A single glutamate on a helix of the target, a rhodanese domain-containing protein, stood out at this site: both chains of the starting antibody Fv converged on it with aromatic and basic side chains. All structures and binding outcomes described here were computed, and none was measured.

Target sequence: MKKSKFLLLIGLGVSMSLSTSLAYAEEAEAYRETKLGLYLSAEEAYELIQEDDSAVLIDVRDPIEIKFTGFAEPTDIHVPWVLADREQFDDKSETWPSKKNTGFESQVKAEIEALDVDQNDPIIVMCRSGATRSAPAVDVITDMGYSEVYSVTDGFEGSKLEDGDSGGVRAKDGWRNSGLPWSYKINPDVVWKPEN

Starting Fv: VH: QVQLVQSGAEVKKPGASVKVSCKAFGYTFTSRIMHWVRQAPGQGLEWVGWIFPNVGRTRYAQKFQGRVTMTRDTSISTAYMELSRLRSDDTAVYYCARRKQRTRDLILDYWGQGTMVTVSS VL: DIQMTQSPSSVSASVGDRVTIACQASQSIKDDLNWYQQRPGKAPQLLIYKASTLHSGVPSRFSGSGSGTDFTLTINSLQPEDFATYYCQQYGSYPRTFGGGTKLEIK

Computed backbone of the complex, before any changes:
Amino acid sequence: MKKSKFLLLIGLGVSMSLSTSLAYAEEAEAYRETKLGLYLSAEEAYELIQEDDSAVLIDVRDPIEIKFTGFAEPTDIHVPWVLADREQFDDKSETWPSKKNTGFESQVKAEIEALDVDQNDPIIVMCRSGATRSAPAVDVITDMGYSEVYSVTDGFEGSKLEDGDSGGVRAKDGWRNSGLPWSYKINPDVVWKPEN
Amino acid sequence: QVQLVQSGAEVKKPGASVKVSCKAFGYTFTSRIMHWVRQAPGQGLEWVGWIFPNVGRTRYAQKFQGRVTMTRDTSISTAYMELSRLRSDDTAVYYCARRKQRTRDLILDYWGQGTMVTVSS
Amino acid sequence: DIQMTQSPSSVSASVGDRVTIACQASQSIKDDLNWYQQRPGKAPQLLIYKASTLHSGVPSRFSGSGSGTDFTLTINSLQPEDFATYYCQQYGSYPRTFGGGTKLEIK
């Protein structure tokens, strides 16, 4: 499979201002590569979903993210890759760390099979920003034998703004900021149920 | 401005292949699905299939499966449709048409000028 | 496949007339229906999508209605530029299919 075309070109930062370099580096953060090397932006994911009835959209965010930031309307499956670990504290980030959903593989497999997804059907995996979670989730699904599994590179919330009063707010790109259908309403038939 | 410019008319013999090109201007070629639609002389429109230029995924009408191949060259923003084992009933004008983004409805908002392919002995 | 049946296949009318063109789907497509206009020698141009929504720049004398299986395109007060062939297209199912067309000719 082709590798990501967004190879890191880290050597570009020497002539940039500190503030621009920090914002650029965060915005230019590479999405994690996958075994298949298949990537879509949120807009491209929606384009495919609208033309291909067999396409399946999987949200791998923590349920609390959905509650407060929204839910993409065409989402078919929700299984979190990680969850906030409220029993621990990470001194570096000054918040709760994440812990892996140890049931992810069995849970996502059950959901995919319940929808009768063929091994060649497009499966599209989305997290918050595309940086860390969707890629390893894609590889787990690929290892189940699915041949067309995409990581969404800008996620649901997208990238942080560079400058201004809203610097650090995720308001650039991503499903929510690209005019795609989403709301704060959840679909009870889709959302993850942690006691299963 | 958005524009789709197709290759010129072609005359082919039965059994040959034809490859029609469609060069895109004025938008991000890789982020939009491109449809192909044909029209035989004096007849209606017939959907052939689509290509998603980002990754090259295609979908073809069953009628053309096995004879049509849609490809693209992202470096020159150009989509291609190749039809093999041509028959006289493949004589038609072949159009490329762009799918409009940010809508759940299928909207083909910009069309190429068409490429006449004539299959005769 | 969903068959799209247009009627009439042709119609003669005069400038200023009101014309109605019908399109019937072989099974329900909800409101996933487009109307295209094609002038001789030109590519089709979108008029109406989602059964009744006018595309940007389309004159208000065009209107669409219907849902399920039965749809109509209405042209009020025909203008000289309206003499063309009209096609419906469904996008509720694969393959995408067009009606056979209705040729609108000057009387």
């Amino acid at each position: 499979m082709k590798k990501s075309k967004f190879l890191l070109l880290i050597g570009l930062g020497v002539s940039m201002s500190l503030s621009t370099s920090l914002a650029y580096a965060e915005e230019a953060e590479a999405y994690r590569e996958t075994k298949l090397g298949l990537y879509l932006s949120a807009e491209e994911a929606y384009e495919l979903i609208q033309e291909d009835d067999s396409a399946v959209l999987i949200d791998v965010r923590d349920p609390i993210e959905i509650k407060f930031t929204g839910f993409a309307e065409p989402t078919d499956i929700h299984v979190p890759w990680v969850l906030a670990d409220r029993e621990q504290f990470d001194d570096k980030s000054e918040t709760w760390p994440s812990k892996k959903n140890t049931g992810f593989e069995s849970q996502v497999k059950a959901e995919i099979e319940a929808l009768d997804v063929d091994q060649n059907d497009p499966i599209i995996v989305m997290c918050r920003s595309g940086a860390t979670r969707s890629a390893p989730a894609v590889d787990v699904i690929t290892d189940m034998g699915y041949s067309e599994v995409y990581s969404v590179t800008d996620g649901f919330e997208g990238s942080k703004l560079e400058d201004g009063d809203s610097g650090g707010v995720r308001a650039k790109d991503g499903w929510r900021n690209s005019g795609l259908p989403w709301s704060y309403k959840i679909n009870p038939d889709v959302v993850w149920k942690p006691e299963n | 401005q958005v524009q789709l410019v197709q290759s010129g008319a072609e005359v082919k013999k039965p059994g040959a292949s034809v490859k029609v090109s469609c060069k895109a201007f004025g938008y991000t070629f890789t982020s939009r699905i491109m449809h192909w639609v044909r029209q035989a002389p004096g007849q209606g429109l017939e959907w052939v299939g689509w290509i998603f230029p980002n990754v090259g995924r295609t979908r073809y009408a069953q009628k053309f499966q096995g004879r049509v191949t849609m490809t693209r060259d992202t470096s020159i923003s150009t989509a291609y449709m190749e039809l093999s084992r041509l028959r006289s009933d493949d004589t038609a004008v072949y159009y490329c048409a762009r799918r409009k983004q940010r809508t759940r409805d299928l909207i083909l908002d910009y069309w190429g000028q068409g490429t006449m392919v004539t299959v005769s002995s | 496949d969903i068959q799209m049946t247009q009627s009439p296949s042709s119609v003669s009318a005069s400038v200023g007339d009101r014309v109605t063109i019908a399109c019937q789907a072989s099974q329900s497509i909800k409101d996933d229906l487009n109307w295209y206009q094609q002038r001789p020698g030109k590519a089709p141009q979108l008029l109406i999508y989602k059964a009744s929504t006018l595309h940007s720049g389309v004159p208000s004398r065009f209107s669409g209605s219907g849902s399920g299986t039965d749809f109509t395109l209405t042209i009020n007060s025909l203008q000289p530029e309206d003499f063309a062939t009209y096609y419906c297209q469904q996008y509720g199912s694969y393959p995408r299919t067009f009606g056979g067309g209705t040729k609108l000719e000057i009387k």

Numbering runs sequentially along each chain and follows no antibody scheme. The glutamate was target E51, which formed salt bridges with VH R99 and VL R96, hydrogen-bonded to VH H35 and VL Y94, and lay against VH I33 and VH W50. The surrounding target surface was largely acidic too, including E43, E44, E47, D52 and E148. Each trial made one replacement in the baseline, meaning the best design so far, which at first was the starting Fv.

## Trial 1: VH D105Q

VH D105 in CDR-H3 only grazed target Q50. With glutamine in its place, the design ranked worse. No reliable bound structure emerged, so it was unclear why removing a negative charge near an acidic surface did not help.

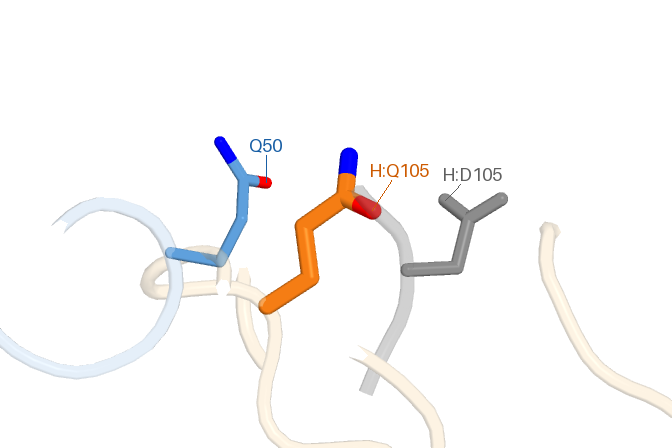
VH D105Q overlaid on the baseline pose near target Q50, with the old side chain gray, the new one orange and the target residue blue. The close-ups each come from a single predicted structure, whose polar contacts are dashed; a bond that most other predictions lack is treated as absent in the text.

## Trial 2: VH W50Y

Tyrosine replaced VH W50, the CDR-H2 tryptophan resting against target E51. The variant was predicted to bind worse and could not be placed on the target with confidence. The smaller ring may have covered the glutamate less well than the broad indole.

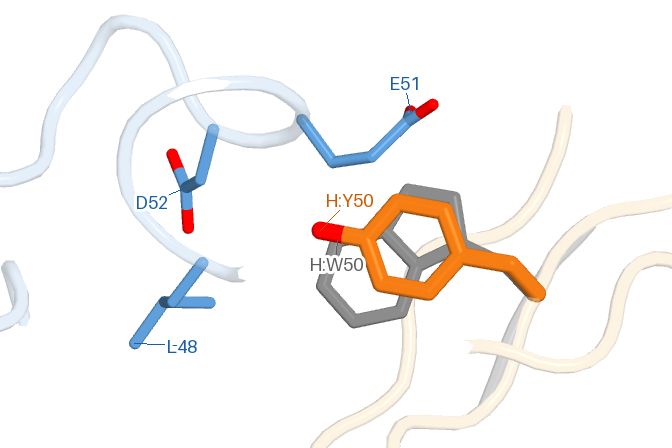
VH W50Y overlaid on the baseline pose, with target L48, E51 and D52.

## Trial 3: VH R57F

In CDR-H2, VH R57 formed salt bridges with target D52 and E148 and leaned on target P122 and E148. Phenylalanine here was computed to be unfavorable, and its binding geometry was uncertain. A neutral ring cannot form salt bridges, which probably accounted for the loss.

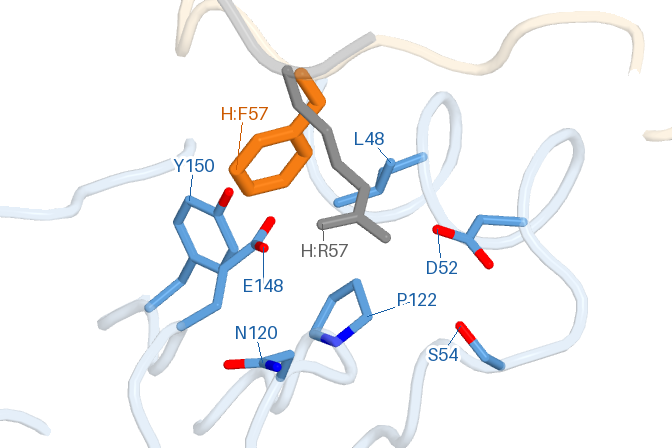
VH R57F overlaid on the baseline pose, with target residues including D52, P122 and E148.

## Trial 4: VH R104Y

VH R104 in CDR-H3, in faint contact with target Y46 and Q50, became tyrosine. This ranked worse than the baseline and gave no dependable picture of the complex. Arginine may have contributed longer-range attraction to the acidic surface despite touching so little.

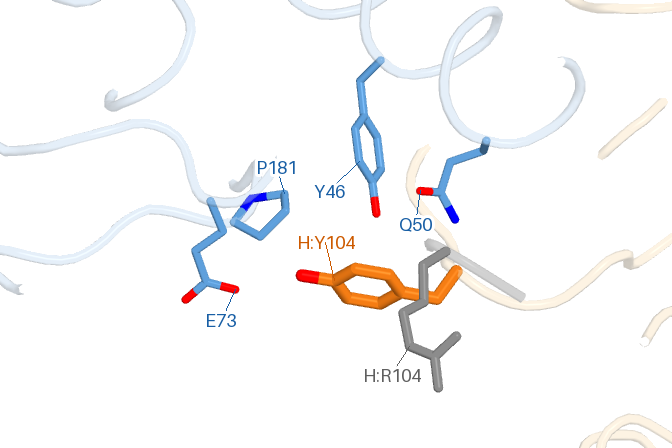
VH R104Y with target Y46, Q50, E73 and P181.

## Trial 5: VH I33N

VH I33 in CDR-H1 nestled against target E47 and E51, and its backbone hydrogen-bonded to the former. Asparagine was computed to be unfavorable, leaving the bound arrangement unresolved. A small polar side chain was probably a poorer partner for the methylene groups of these glutamates.

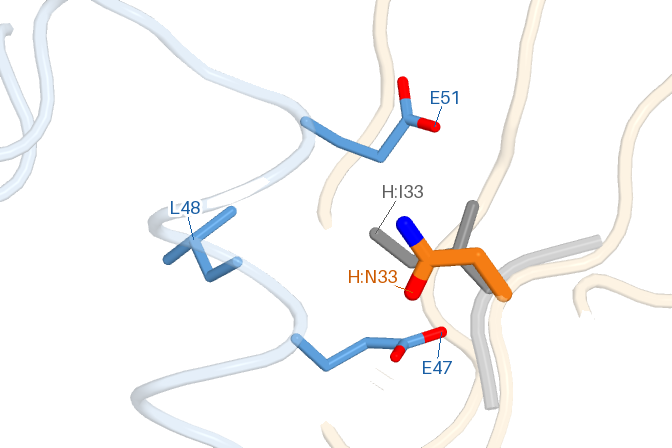
VH I33N overlaid on the baseline pose, with target E47, L48 and E51.

## Trial 6: VH R104T

Threonine took the place of VH R104, which skimmed target Y46 and Q50. The design was predicted to bind worse, with no trustworthy contacts to inspect. Since a large and a small neutral residue had both fallen short, arginine's charge or reach seemed to matter.

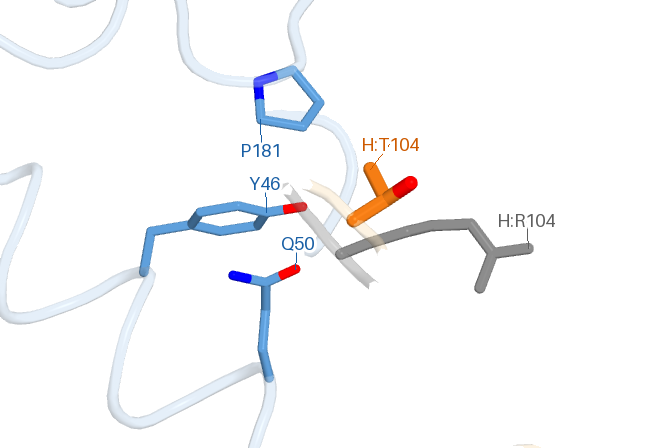
VH R104T with target Y46, Q50 and P181.

## Trial 7: VH Q101K

VH Q101 in CDR-H3 lay just within reach of target E43 and E47. The lysine variant ranked worse. Its placement was too uncertain to explain why, but a positive charge near acidic residues was evidently no guarantee of a gain.

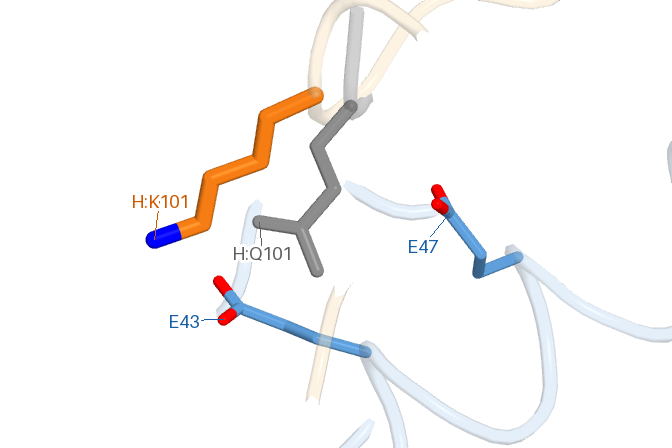
VH Q101K with target E43 and E47.

## Trial 8: VH D105T

VH D105, with its marginal contact to target Q50, was changed to threonine. The replacement was computed to be unfavorable and yielded no convincing complex. Together with the glutamine result, this suggested that aspartate might support the shape of CDR-H3, although the contacts did not establish that.

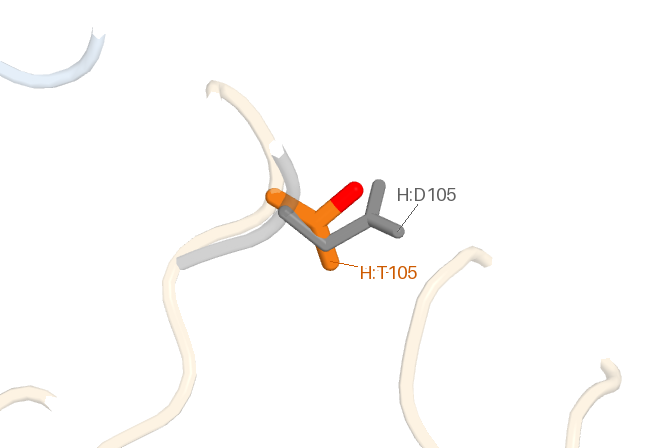
VH D105T overlaid on the baseline pose, with no target residue near enough to draw.

## Trial 9: VH I33L

Leucine replaced VH I33, which sat against target E47 and E51. This variant was predicted to bind worse, and its position on the target remained in doubt. The two residues share size and hydrophobicity, so isoleucine's branching next to the backbone was probably part of the fit.

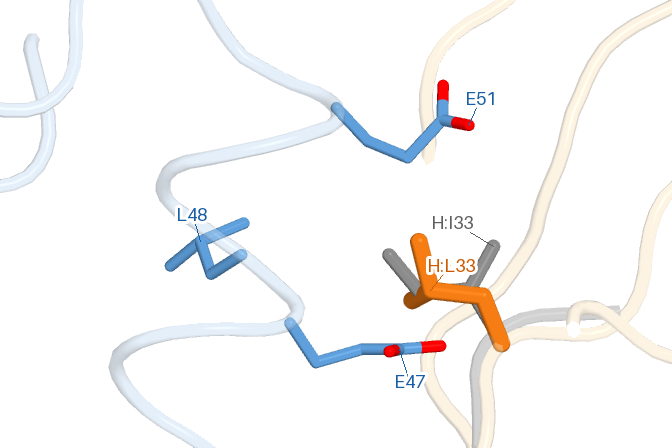
VH I33L overlaid on the baseline pose, with target E47, L48 and E51.

## Trial 10: VH R57K

VH R57, salt-bridged to target D52 and E148 and touching target P122, became lysine. The design ranked better and became the baseline.

VH K57 kept the salt bridge and packing with target E148, gave up target D52 and P122, and settled against target L48. Lysine probably preserved the useful charge that phenylalanine lacked, while its slimmer chain fitted beside the leucine.

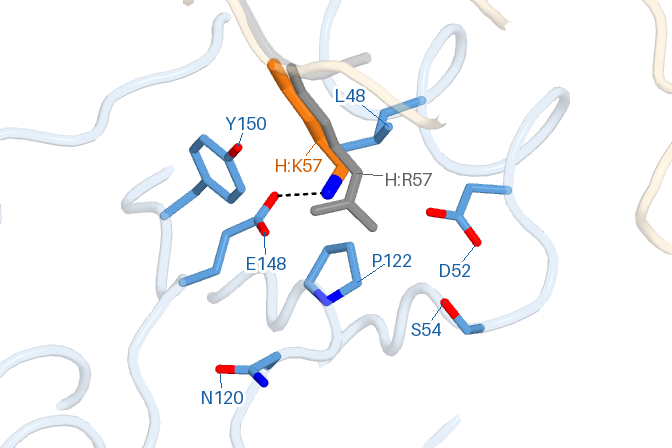
VH R57K with target residues including L48, D52, P122 and E148.

## Trial 11: VH N54V

VH N54 in CDR-H2 lay against target E44 and hydrogen-bonded to it. With valine there, the design was predicted to bind far better, and the replacement was carried forward alongside VH R57K.

VH V54 retained only the packing, but VH S31 in CDR-H1 gained both a hydrogen bond and close contact with target E44. A plausible reading is that valine supported the glutamate's nonpolar stem while serine took over its carboxylate, leaving the charged group with a partner.

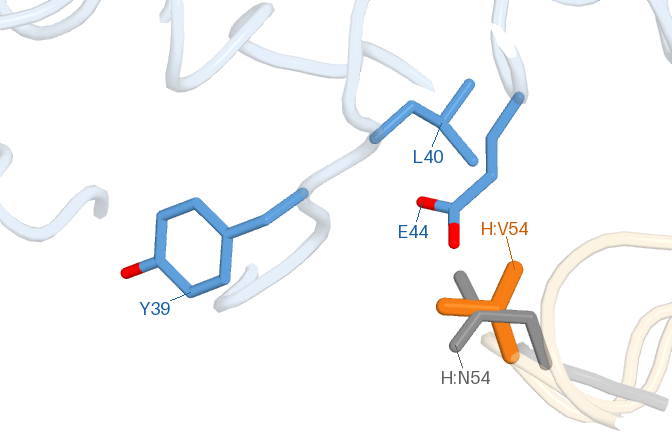
VH N54V with target Y39, L40 and E44.

## Trial 12: VH T103L

VH T103 in CDR-H3 brushed target Q50. Replacing it with leucine was computed to be strongly unfavorable, so the baseline stood.

Leucine made the same glancing contact, and VH R99 even gained a salt bridge with target E47. These contacts did not explain the result. The loop may have depended on threonine's hydroxyl or branching.

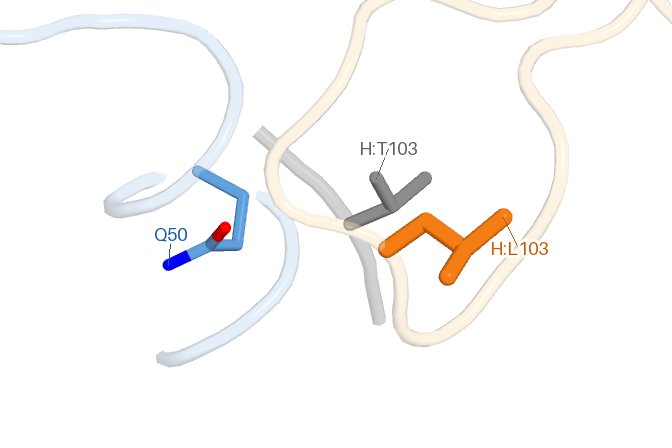
VH T103L with target Q50.

## Trial 13: VH T30K

Lysine replaced VH T30, a CDR-H1 residue that scarcely reached target E44. This was computed to be favorable and joined VH N54V/R57K in the baseline.

VH K30 formed a salt bridge with target E44. The longer side chain presumably spanned a gap that threonine could not, delivering a positive charge to the carboxylate.

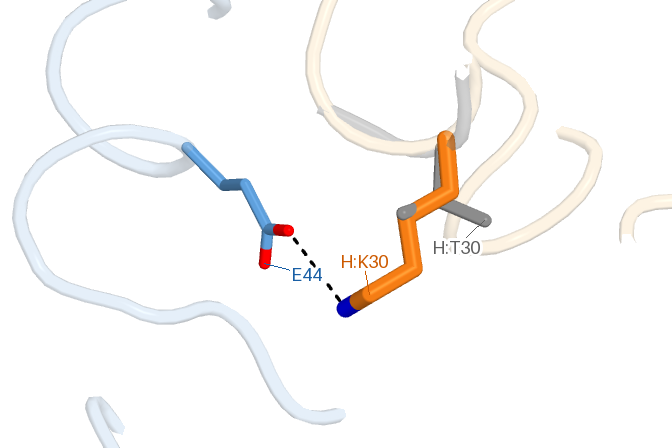
VH T30K with target E44.

## Trial 14: VH F52Y

In the baseline, VH F52 in CDR-H2 lay across target L40, E44, E47 and L48. The tyrosine variant ranked worse and was not kept.

VH Y52 hydrogen-bonded to the backbone of target E44 and retained the other packing contacts except target L40, which VH V55 now touched. Meanwhile, VH I33 lost its backbone hydrogen bond to target E47. Accommodating the hydroxyl probably shifted the ring and neighboring loop at a cost greater than the new bond repaid.

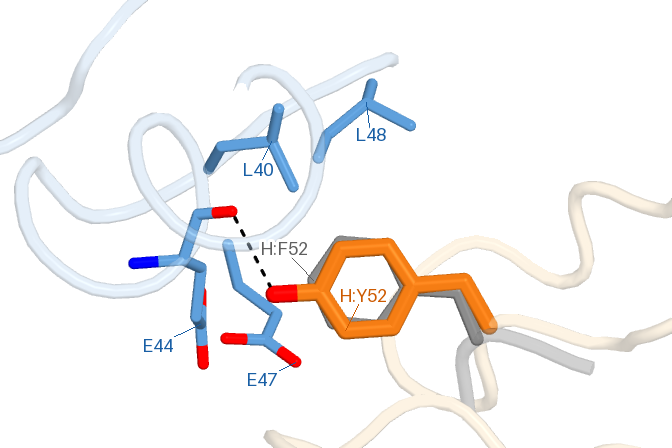
VH F52Y with target L40, E44, E47 and L48.

## Trial 15: VH I33R

VH I33, still against target E47 and E51 with its backbone hydrogen bond intact, became arginine. The design was predicted to bind far worse, and no binding mode could be assigned reliably. Despite its complementary charge, arginine was probably too bulky for a spot where asparagine and leucine had already suggested a need for isoleucine's shape.

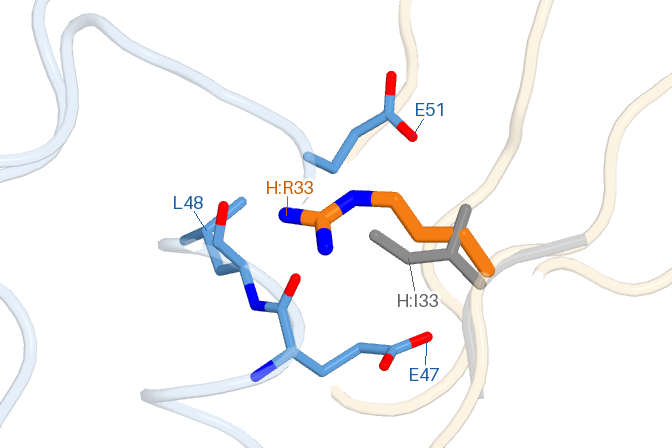
VH I33R overlaid on the baseline pose, with target E47, L48 and E51.

## Trial 16: VH H35D

VH H35 in CDR-H1 hydrogen-bonded to target E51. Aspartate here was computed to be highly unfavorable, and the modelled complex was unreliable. The replacement likely removed a hydrogen-bond donor and set a repelling negative charge beside the central glutamate.

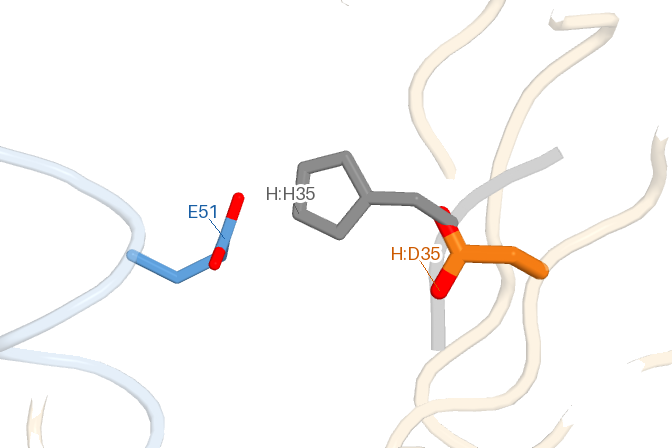
VH H35D with target E51.

## Trial 17: VH R59S

VH R59 in CDR-H2 had formed a salt bridge with target D52 in the starting Fv, but touched it only lightly in the baseline. With serine there, the design ranked far worse, so arginine stayed.

VH S59 made no persistent contact with the target. Losing so faint a contact hardly explained so large an effect, although arginine may have offset the local negative charge or supported neighboring side chains.

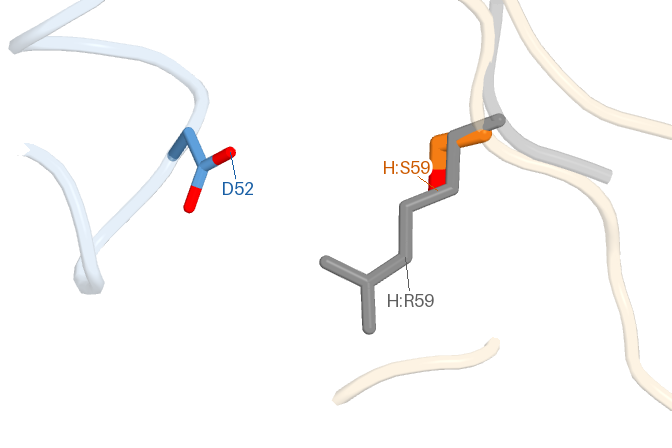
VH R59S with target D52.

## The final design and what the target wants

The best design was VH T30K/N54V/R57K with VL unchanged. It was predicted to bind far better than the starting Fv, and its interface was modelled with confidence.

Final Fv: VH: QVQLVQSGAEVKKPGASVKVSCKAFGYTFKSRIMHWVRQAPGQGLEWVGWIFPVVGKTRYAQKFQGRVTMTRDTSISTAYMELSRLRSDDTAVYYCARRKQRTRDLILDYWGQGTMVTVSS VL: DIQMTQSPSSVSASVGDRVTIACQASQSIKDDLNWYQQRPGKAPQLLIYKASTLHSGVPSRFSGSGSGTDFTLTINSLQPEDFATYYCQQYGSYPRTFGGGTKLEIK

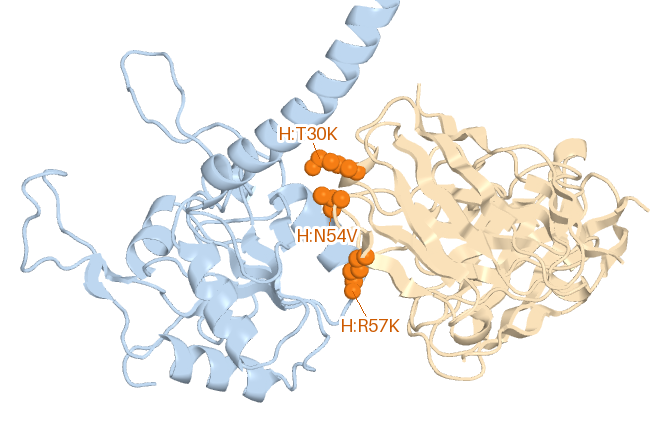
The whole final complex, with the target pale blue, the binder pale orange and the side chains of VH T30K/N54V/R57K as orange spheres.

Above all, the predictions favored enclosing target E51, with salt bridges from VH R99 and VL R96, hydrogen bonds from VH H35, VH W50 and VL Y94, and packing from VH I33. Of these, only VH 33, 35 and 50 were varied, and each did best with its original residue. Nearby, they favored an unsubstituted phenyl ring at VH 52 against target L40 and L48. Target E44 was best served by a compact nonpolar valine at VH 54 and lysine at VH 30, with VH S31 supplying a hydrogen bond.

Around that core, the predictions favored well-placed positive charges: lysine at VH 57 for target E148, arginine at VH 59 near target D52, and arginine at VH 104, which paired with target D53 in the final model. VH R102, never varied, formed a salt bridge with target E43 and lay against target Y46 and L180.

They argued against neutralizing VH 57, 59 or 104, placing an acid beside target E51, or reshaping VH 33, 50 or 52, even conservatively. Extra positive charge did not help at VH 33 or 101, and every replacement tried in CDR-H3 ranked worse, so a light contact with the target was no sign that a position was free to change.